Scientist: The target is an Imm33-like domain-containing protein: MASQKQVCEEFKADFIPCYQVDKLGLAIETLGKLPINGLRHKIENGTCGWYIWCGEELRPDADFFKPLHVSHLKEYLPEVERYLALPPGYRFLISGDFEDVWYDSSLMNI

The starting minibinder is: MSAAQRRAAALAELLAEMRRAYESGEFAPPQDRRSMERHIRVVEILIERYEREGDDRPPPIDVELLARAVFINLRRLARRRAAQ

Predicted complex (target, then binder):
């Protein structure tokens, strides 16, 4: 599995790692579905900016994402750890048969 | 305008964009058409929530940004499947 630095090099992105004690949002109830989705929003106090969910659907609930420390992500989705150093604005969409990584400037419009 | 009203207005603009994309035929594979139909319904529900209930609880991420992100995912998946 490529390292976080290798992924950033591959997609010509800066290397912006997460602090292990920061939190990310994980839609725990979607685990097991495909594709696996991630987007990195702005980094704020206590958050690394990542929001990760599985499948093609969004639930309209305010608590869709649950807070999770970065250090615990490997217990749920080890396959996404390699993407976590991609900067704010980056997104991924992965399954067993494809990988799609891109920059989405709409995430960074303020 | 309240935060809830601003969210509903942003979602309404996104919904119009999503409906145009749906009607243009870019979700040709049946599973992608169904996924987009479901997402349209989710956005409609979110608009109703913010217009009628005035839910002021701040989401952990901007709801329009998230709904747009899912719309973009669905377009990318549909294009990938159509190319297969």
């Amino acid at each position: 599995m490529a390292s976080q630095k290798q992924v950033c090099e591959e997609f010509k992105a800066d290397f912006i790692p997460c602090y292990q004690v920061d939190k990310l949002g994980l839609a725990i109830e979607t685990l097991g579905k495909l594709p696996i989705n991630g987007l990195r929003h702005k980094i704020e106090n206590g958050t690394c900016g990542w929001y990760i969910w599985c499948g093609e659907e969004l639930r309209p609930d305010a608590d869709f994402f649950k807070p999770l420390h970065v250090s615990h992500l490997k217990e749920y989705l080890p396959e996404v750890e390699r993407y976590l150093a991609l900067p704010p604005g980056y997104r991924f969409l992965i399954s067993g048969d494809f990988e799609d990584v891109w920059y989405d400037s709409s995430l960074m419009n303020i | 305008m309240s935060a809830a009203q601003r969210r509903a207005a942003a979602l309404a603009e996104l919904l119009a964009e999503m409906r145009r994309a749906y009607e243009s035929g870019e979700f040709a594979p049946p599973q992608d058409r169904r996924s987009m139909e479901r997402h349209i319904r989710v956005v409609e529900i979110l608009i109703e929530r913010y217009e009628r209930e005035g839910d002021d609880r701040p989401p952990p991420i901007d709801v329009e940004l998230l709904a747009r992100a899912v719309f973009i995912n669905l377009r990318r998946l549909a294009r990938r499947r159509a190319a297969q």

All structures and outcomes here are computed predictions, with no lab measurement behind them.

In the first round, do the binder swaps Arg49Asn, Asn73Tyr and Leu77Tyr improve predicted binding?

Colleague: No, they make it far worse, so the start remains the incumbent. Binder Arg49, in helix 2, hydrogen-bonds to the backbone of target Pro60. In helix 3, Asn73 hydrogen-bonds to target Asn37 and Arg91, while Leu77 nestles among target Pro35, Glu56, Leu93 and Phe98. Two tyrosines may crowd that surface, but the variant cannot be placed reliably, and no single swap can be blamed.

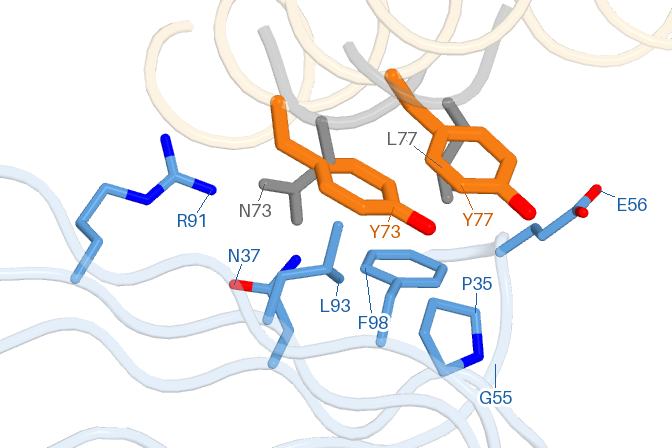
Asn73Tyr and Leu77Tyr, with old side chains gray, new ones orange, and target residues including Asn37, Arg91 and Phe98 blue. Here and below, any dashes link polar atoms that lie close in one sampled model; the description keeps to bonds found in a majority of the models.

Scientist: Should the Pro58Glu variant bind worse than the incumbent?

Colleague: No, it is predicted to bind better, and becomes the incumbent. Neither side chain at this binder loop position keeps a contact with the target, so contacts don't explain the gain.

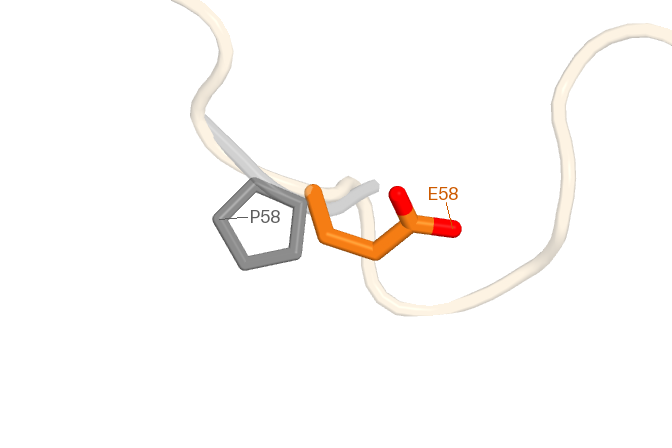
Pro58Glu, with no target residue near enough to draw.

Scientist: Does Arg49Ile make this a better or a worse binder?

Colleague: A worse one, by prediction. In the incumbent, the arginine both bonds to the backbone of target Pro60 and forms a salt bridge with target Asp61. Isoleucine can do neither and only grazes that proline. Binder Ile45 gains contact with the proline, apparently too little to compensate.

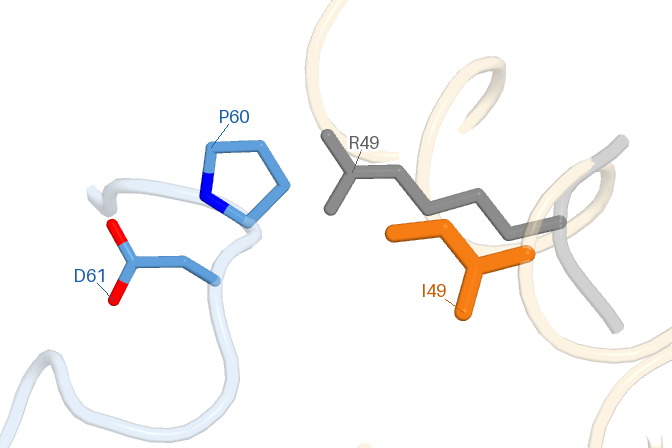
Arg49Ile beside target Pro60 and Asp61.

Scientist: Is the Arg76Asp variant worse at binding than the incumbent?

Colleague: Yes, it is predicted to be far worse. This helix 3 arginine pairs with target Asp100 and lies against target Trp102. Aspartate loses both interactions and puts one negative charge beside another, probably turning attraction into repulsion. A new contact between binder Asp62 and target Ile110 doesn't rescue it.

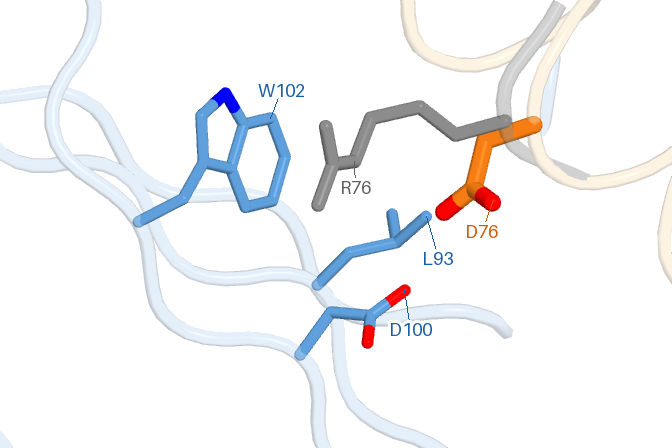
Arg76Asp with target Leu93, Asp100 and Trp102.

Scientist: How does Leu74Asn stack up against the incumbent?

Colleague: Far behind on predicted binding. The leucine, in helix 3, rests against target Glu56, whereas the variant has no dependable docking arrangement. Asparagine is similar in size but polar, so lost hydrophobic packing may matter, though that contact alone hardly explains so large a drop.

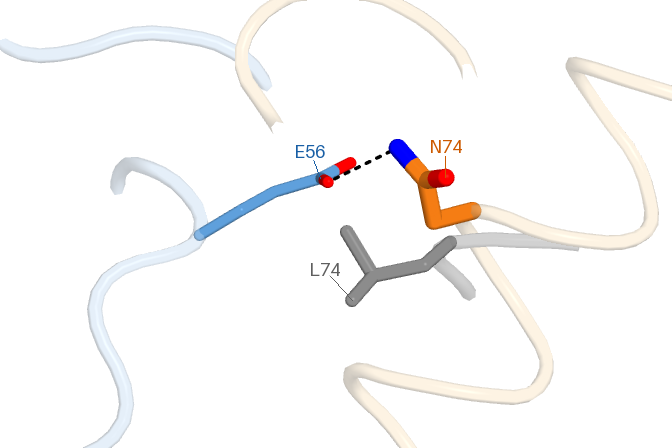
Leu74Asn next to target Glu56.

Scientist: Do Ala67Ser, Val70Arg and Asn73Asp push affinity up or down?

Colleague: Sharply down, in the prediction. Along binder helix 3, Ala67 skims target Leu58, Val70 sits against target Trp53, and Asn73 bonds to target Asn37 and Arg91. The new contacts are uncertain. Arginine may be too long for the valine's space, and aspartate lacks asparagine's hydrogen-bond donor, but the effects can't be separated.

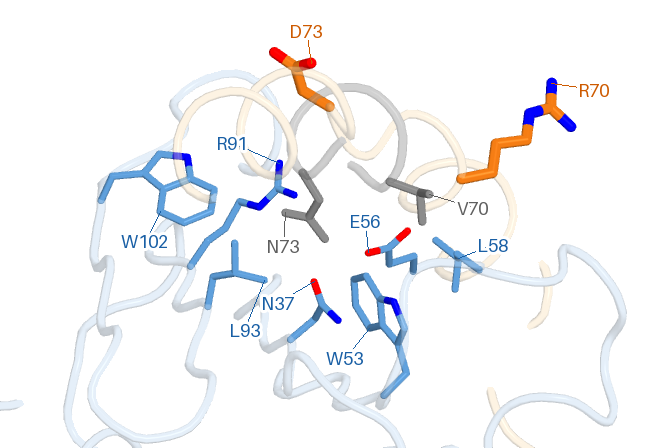
Asn73Asp and Val70Arg among target residues including Asn37, Trp53 and Arg91.

Scientist: Do Gln31Asn, Leu66Phe and Ala69Gln improve binding?

Colleague: No, predicted binding is far worse, with no trustworthy placement. Binder Gln31, in helix 2, only brushes target Glu56. In helix 3, Leu66 fits against target Trp53, Leu58 and Phe65, and the backbone of Ala69 bonds to target Arg91. Larger side chains at those two positions might hold the helix away, though neither is tested alone.

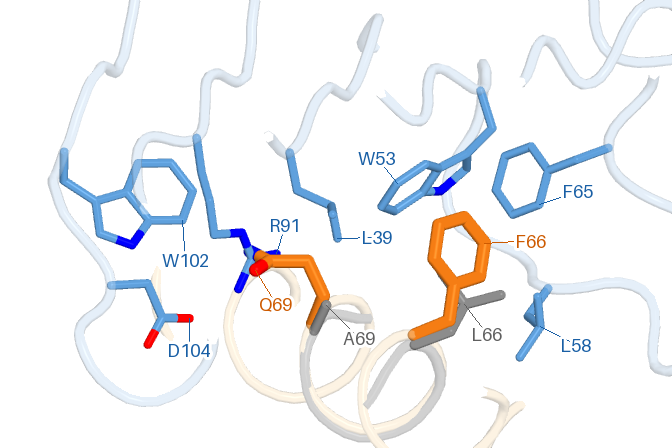
Leu66Phe and Ala69Gln laid onto the earlier design's pose, near target Trp53, Phe65 and Arg91.

Scientist: Should a variant with Ser35Tyr, Arg38Asn and Arg80Met bind worse than the incumbent?

Colleague: No, it is expected to bind about the same, and isn't kept. In binder helix 2, position 35 trades a hydrogen bond to target Glu56 for packing against Glu56 and Glu57, while position 38 trades its salt bridge with target Glu57 for a hydrogen bond. In helix 3, Met80 keeps the contact with target Phe98 and adds Asp100. Target Glu56 also loses the like-charged binder Asp32 nearby and its contact with binder Leu74. Gains and losses may cancel.

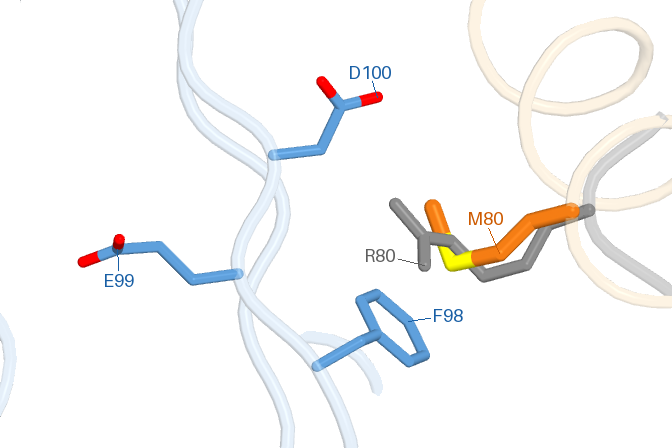
Arg80Met with target Phe98, Glu99 and Asp100.

Scientist: Do Ile61Ala, Arg76Met and Arg81His make a better or a worse binder?

Colleague: A far worse one, as modelled, and its position on the target is unresolved. Binder Ile61, in the loop, leans on target His41 and Tyr51, while Arg76 and Arg81 form salt bridges with target Asp100 and Glu56 respectively. Shrinking a hydrophobic side chain while removing two positive charges plausibly loosens several anchors at once.

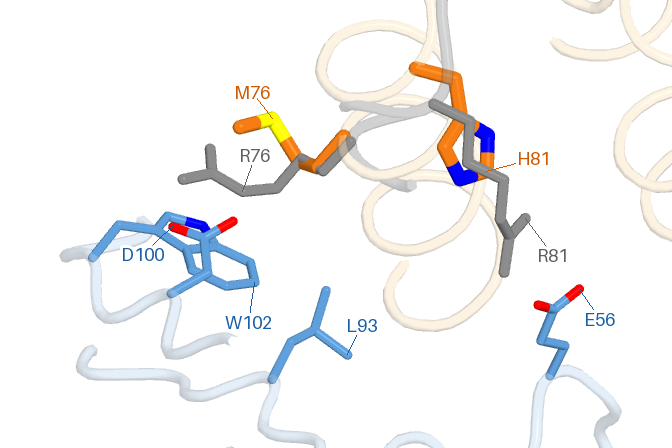
Arg76Met and Arg81His laid onto the earlier design's pose, near target Glu56, Asp100 and Trp102.

Scientist: Is Ser35Tyr alone worse at binding than the incumbent?

Colleague: No, the predictions are comparable, so serine stays. Again the hydrogen bond to target Glu56 gives way to ring contacts with Glu56 and Glu57, and binder Arg38 stops lying against the latter. This position seems to accept either kind of interaction.

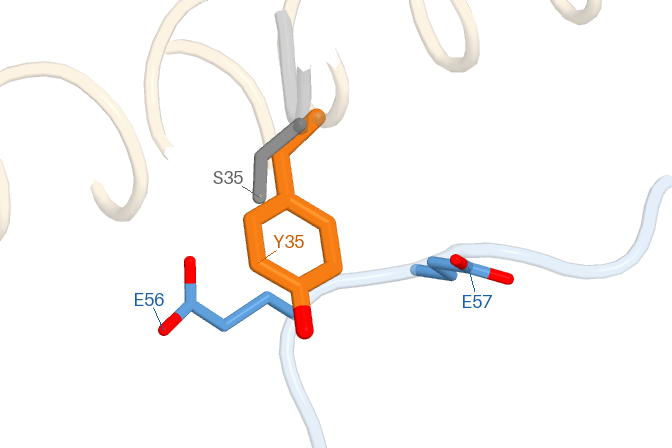
Ser35Tyr beside target Glu56 and Glu57.

Scientist: How does the combination of Gln31Lys, Ile61Gln and Ala69Tyr compare with the incumbent?

Colleague: It falls far behind in computed binding, with no convincing bound arrangement. Lysine might suit nearby target Glu56, but glutamine replaces the hydrophobic side chain facing target His41 and Tyr51. Tyrosine adds bulk where the binder's backbone approaches target Arg91. Either change could be costly, but their shares are unknown.

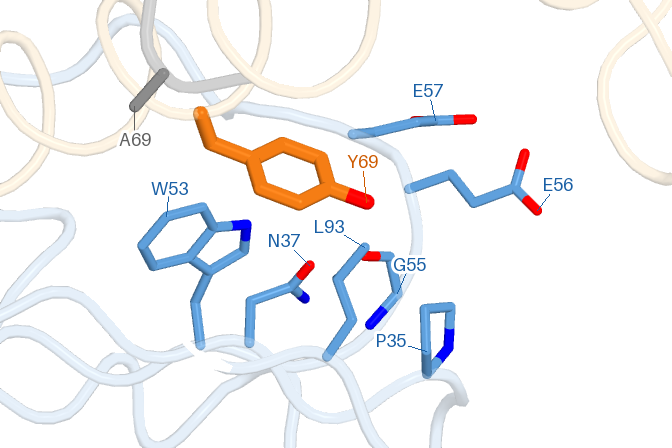
Ala69Tyr laid onto the earlier design's pose, with target residues including Asn37, Trp53 and Glu56.

Scientist: Does Gln31Glu move affinity up or down?

Colleague: Neither, the prediction suggests, and the incumbent stands. The glutamine's faint contact with target Glu56 disappears. The added negative charge presumably stays far enough away to cost little.

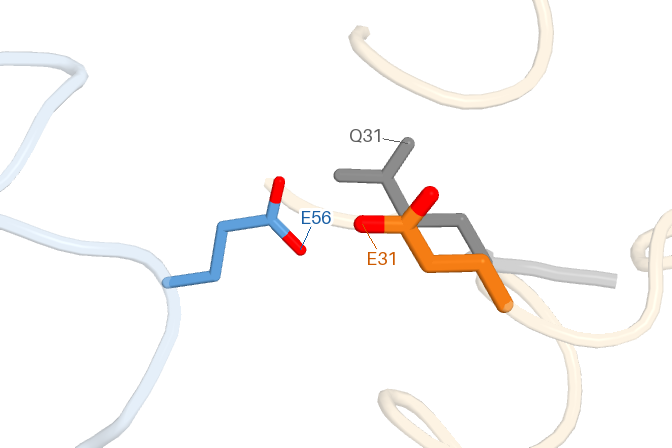
Gln31Glu with target Glu56.

Scientist: Does Leu74Tyr improve binding?

Colleague: No, it makes predicted binding worse. Tyrosine still touches target Glu56 and adds a hydrogen bond to its backbone. However, binder Val70 loses target Trp53 and binder Leu77 loses target Pro35. The ring may shift the helix, costing more than the new bond supplies.

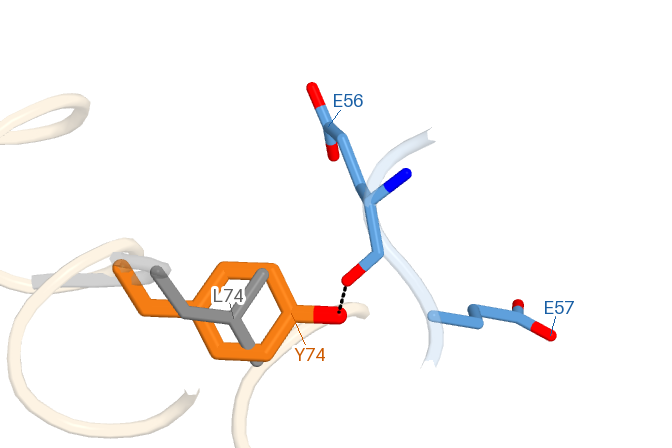
Leu74Tyr beside target Glu56 and Glu57.

Scientist: Should Leu77Phe bind worse than the incumbent?

Colleague: Yes, it is predicted to, so leucine stays. Phenylalanine retains target Pro35, Leu93 and Phe98 but loses Glu56. Binder Val70 and Leu74 also part from target Trp53 and Glu56 respectively. Shape seems to matter here as well as hydrophobicity.

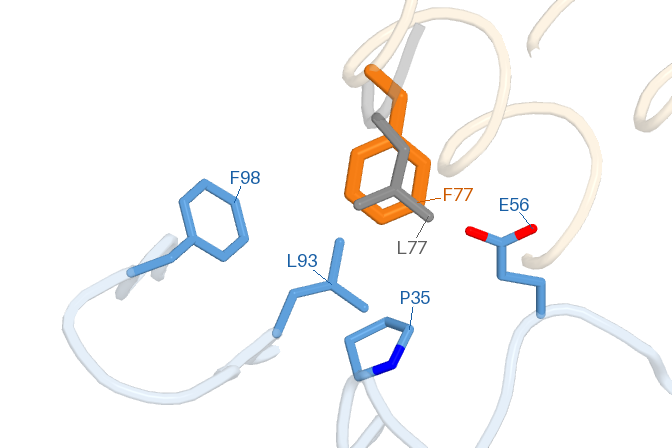
Leu77Phe among target Pro35, Glu56, Leu93 and Phe98.

Scientist: Does Pro59Trp turn this into a better or a worse binder?

Colleague: A far better one, by prediction, and it joins Pro58Glu in the incumbent. The loop proline has no lasting target contact, whereas tryptophan spreads across target Leu58, Pro60, Asp61 and Ala62. Binder Ile45 also meets target Pro60, and the binder's own Pro60 meets target Phe65. The broad ring probably helps by covering surface the proline cannot reach.

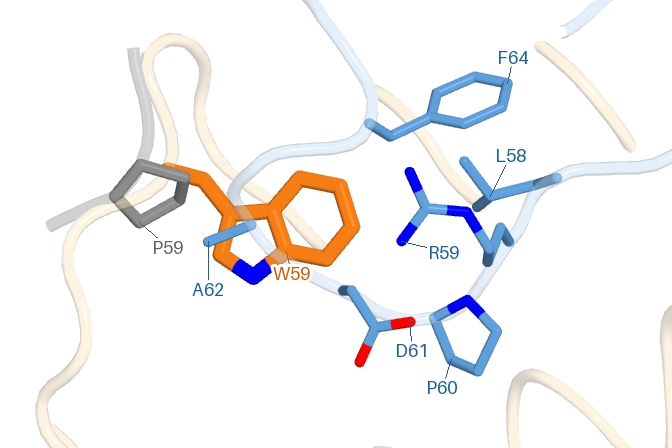
Pro59Trp with target residues including Leu58, Pro60, Asp61 and Ala62.

Scientist: Is Arg49Tyr worse at binding than this incumbent?

Colleague: Yes, it is modelled as worse, and is dropped. Tyrosine gives up the backbone bond to target Pro60 and the salt bridge with target Asp61, forming nothing stable instead. As with isoleucine, bulk seems no substitute for arginine's reach and charge.

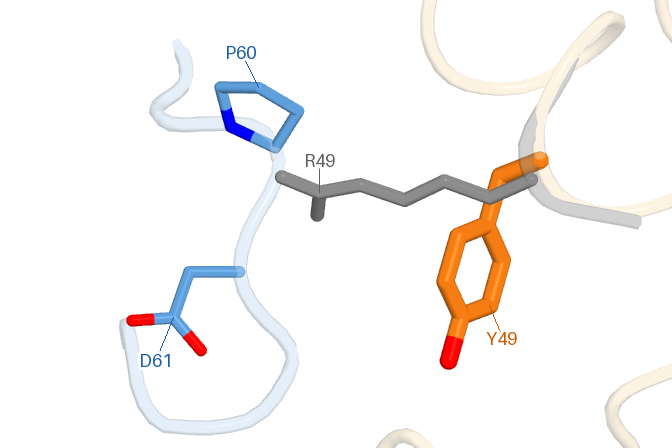
Arg49Tyr near target Pro60 and Asp61.

Scientist: How do Leu65Met, Ile72Glu and Arg80His together stack up against the incumbent?

Colleague: Ahead on predicted binding, so all three helix 3 swaps are kept. Met65 retains target Leu107 and adds His41. Glu72 turns a glancing contact with target Arg91 into a salt bridge, though it sits near the like-charged target Asp104. His80 stays against target Phe98 and hydrogen-bonds to Asp100. Binder Val70 gains target Leu58, while binder Pro60 loses its backbone bond to target Tyr51. No swap can take the credit alone.

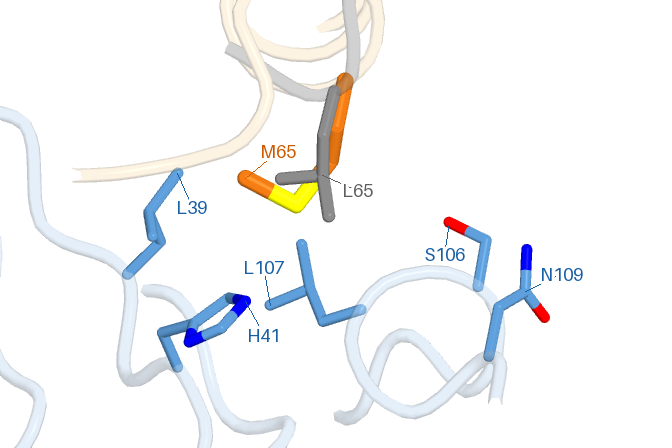
Leu65Met with target residues including His41 and Leu107.

Scientist: Which design is best overall?

Colleague: That one, carrying Pro58Glu, Pro59Trp, Leu65Met, Ile72Glu and Arg80His. It is predicted to bind far better than the start, with a confidently modelled interface.

Its sequence is: MSAAQRRAAALAELLAEMRRAYESGEFAPPQDRRSMERHIRVVEILIERYEREGDDREWPIDVEMLARAVFENLRRLARHRAAQ

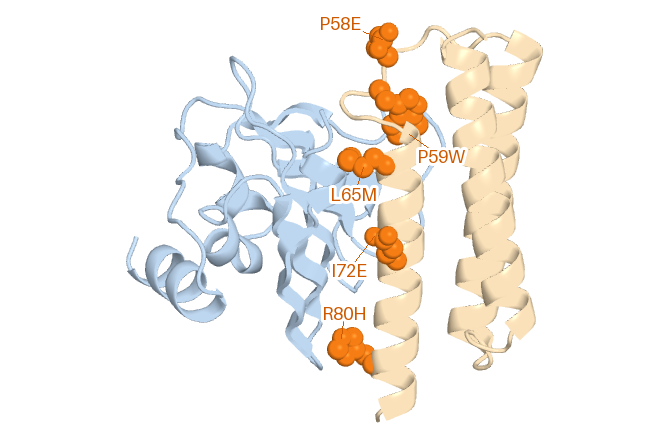
The whole final complex, with the target pale blue, the binder pale orange, and side chains that differ from the start as orange spheres.

Scientist: What does this target want from a binder?

Colleague: The predictions favor a closely fitted helix 3, with Leu66 and Val70 against target Trp53 and Leu58, and leucines at binder positions 74 and 77. They also favor arginines at binder positions 49 and 76, facing target Asp61 and Asp100. In the binder loop, tryptophan at 59 gives the clearest gain, and glutamate at 58 helps for reasons the contacts don't reveal.

Other preferences rest on combined swaps: hydrophobic Ile61, small Ala69, hydrogen-bonding Asn73 and positive Arg81 look worth keeping in the binder, as do Leu66 and Val70, while Met65, Glu72 and His80 are favored as a set. Binder positions 31 and 35 appear more forgiving.

The predictions argue against replacing the arginines at 49 and 76, especially with an acid at 76, against asparagine at 74, and against aromatic rings at 74 or 77, where extra bulk seems to cost neighbouring contacts.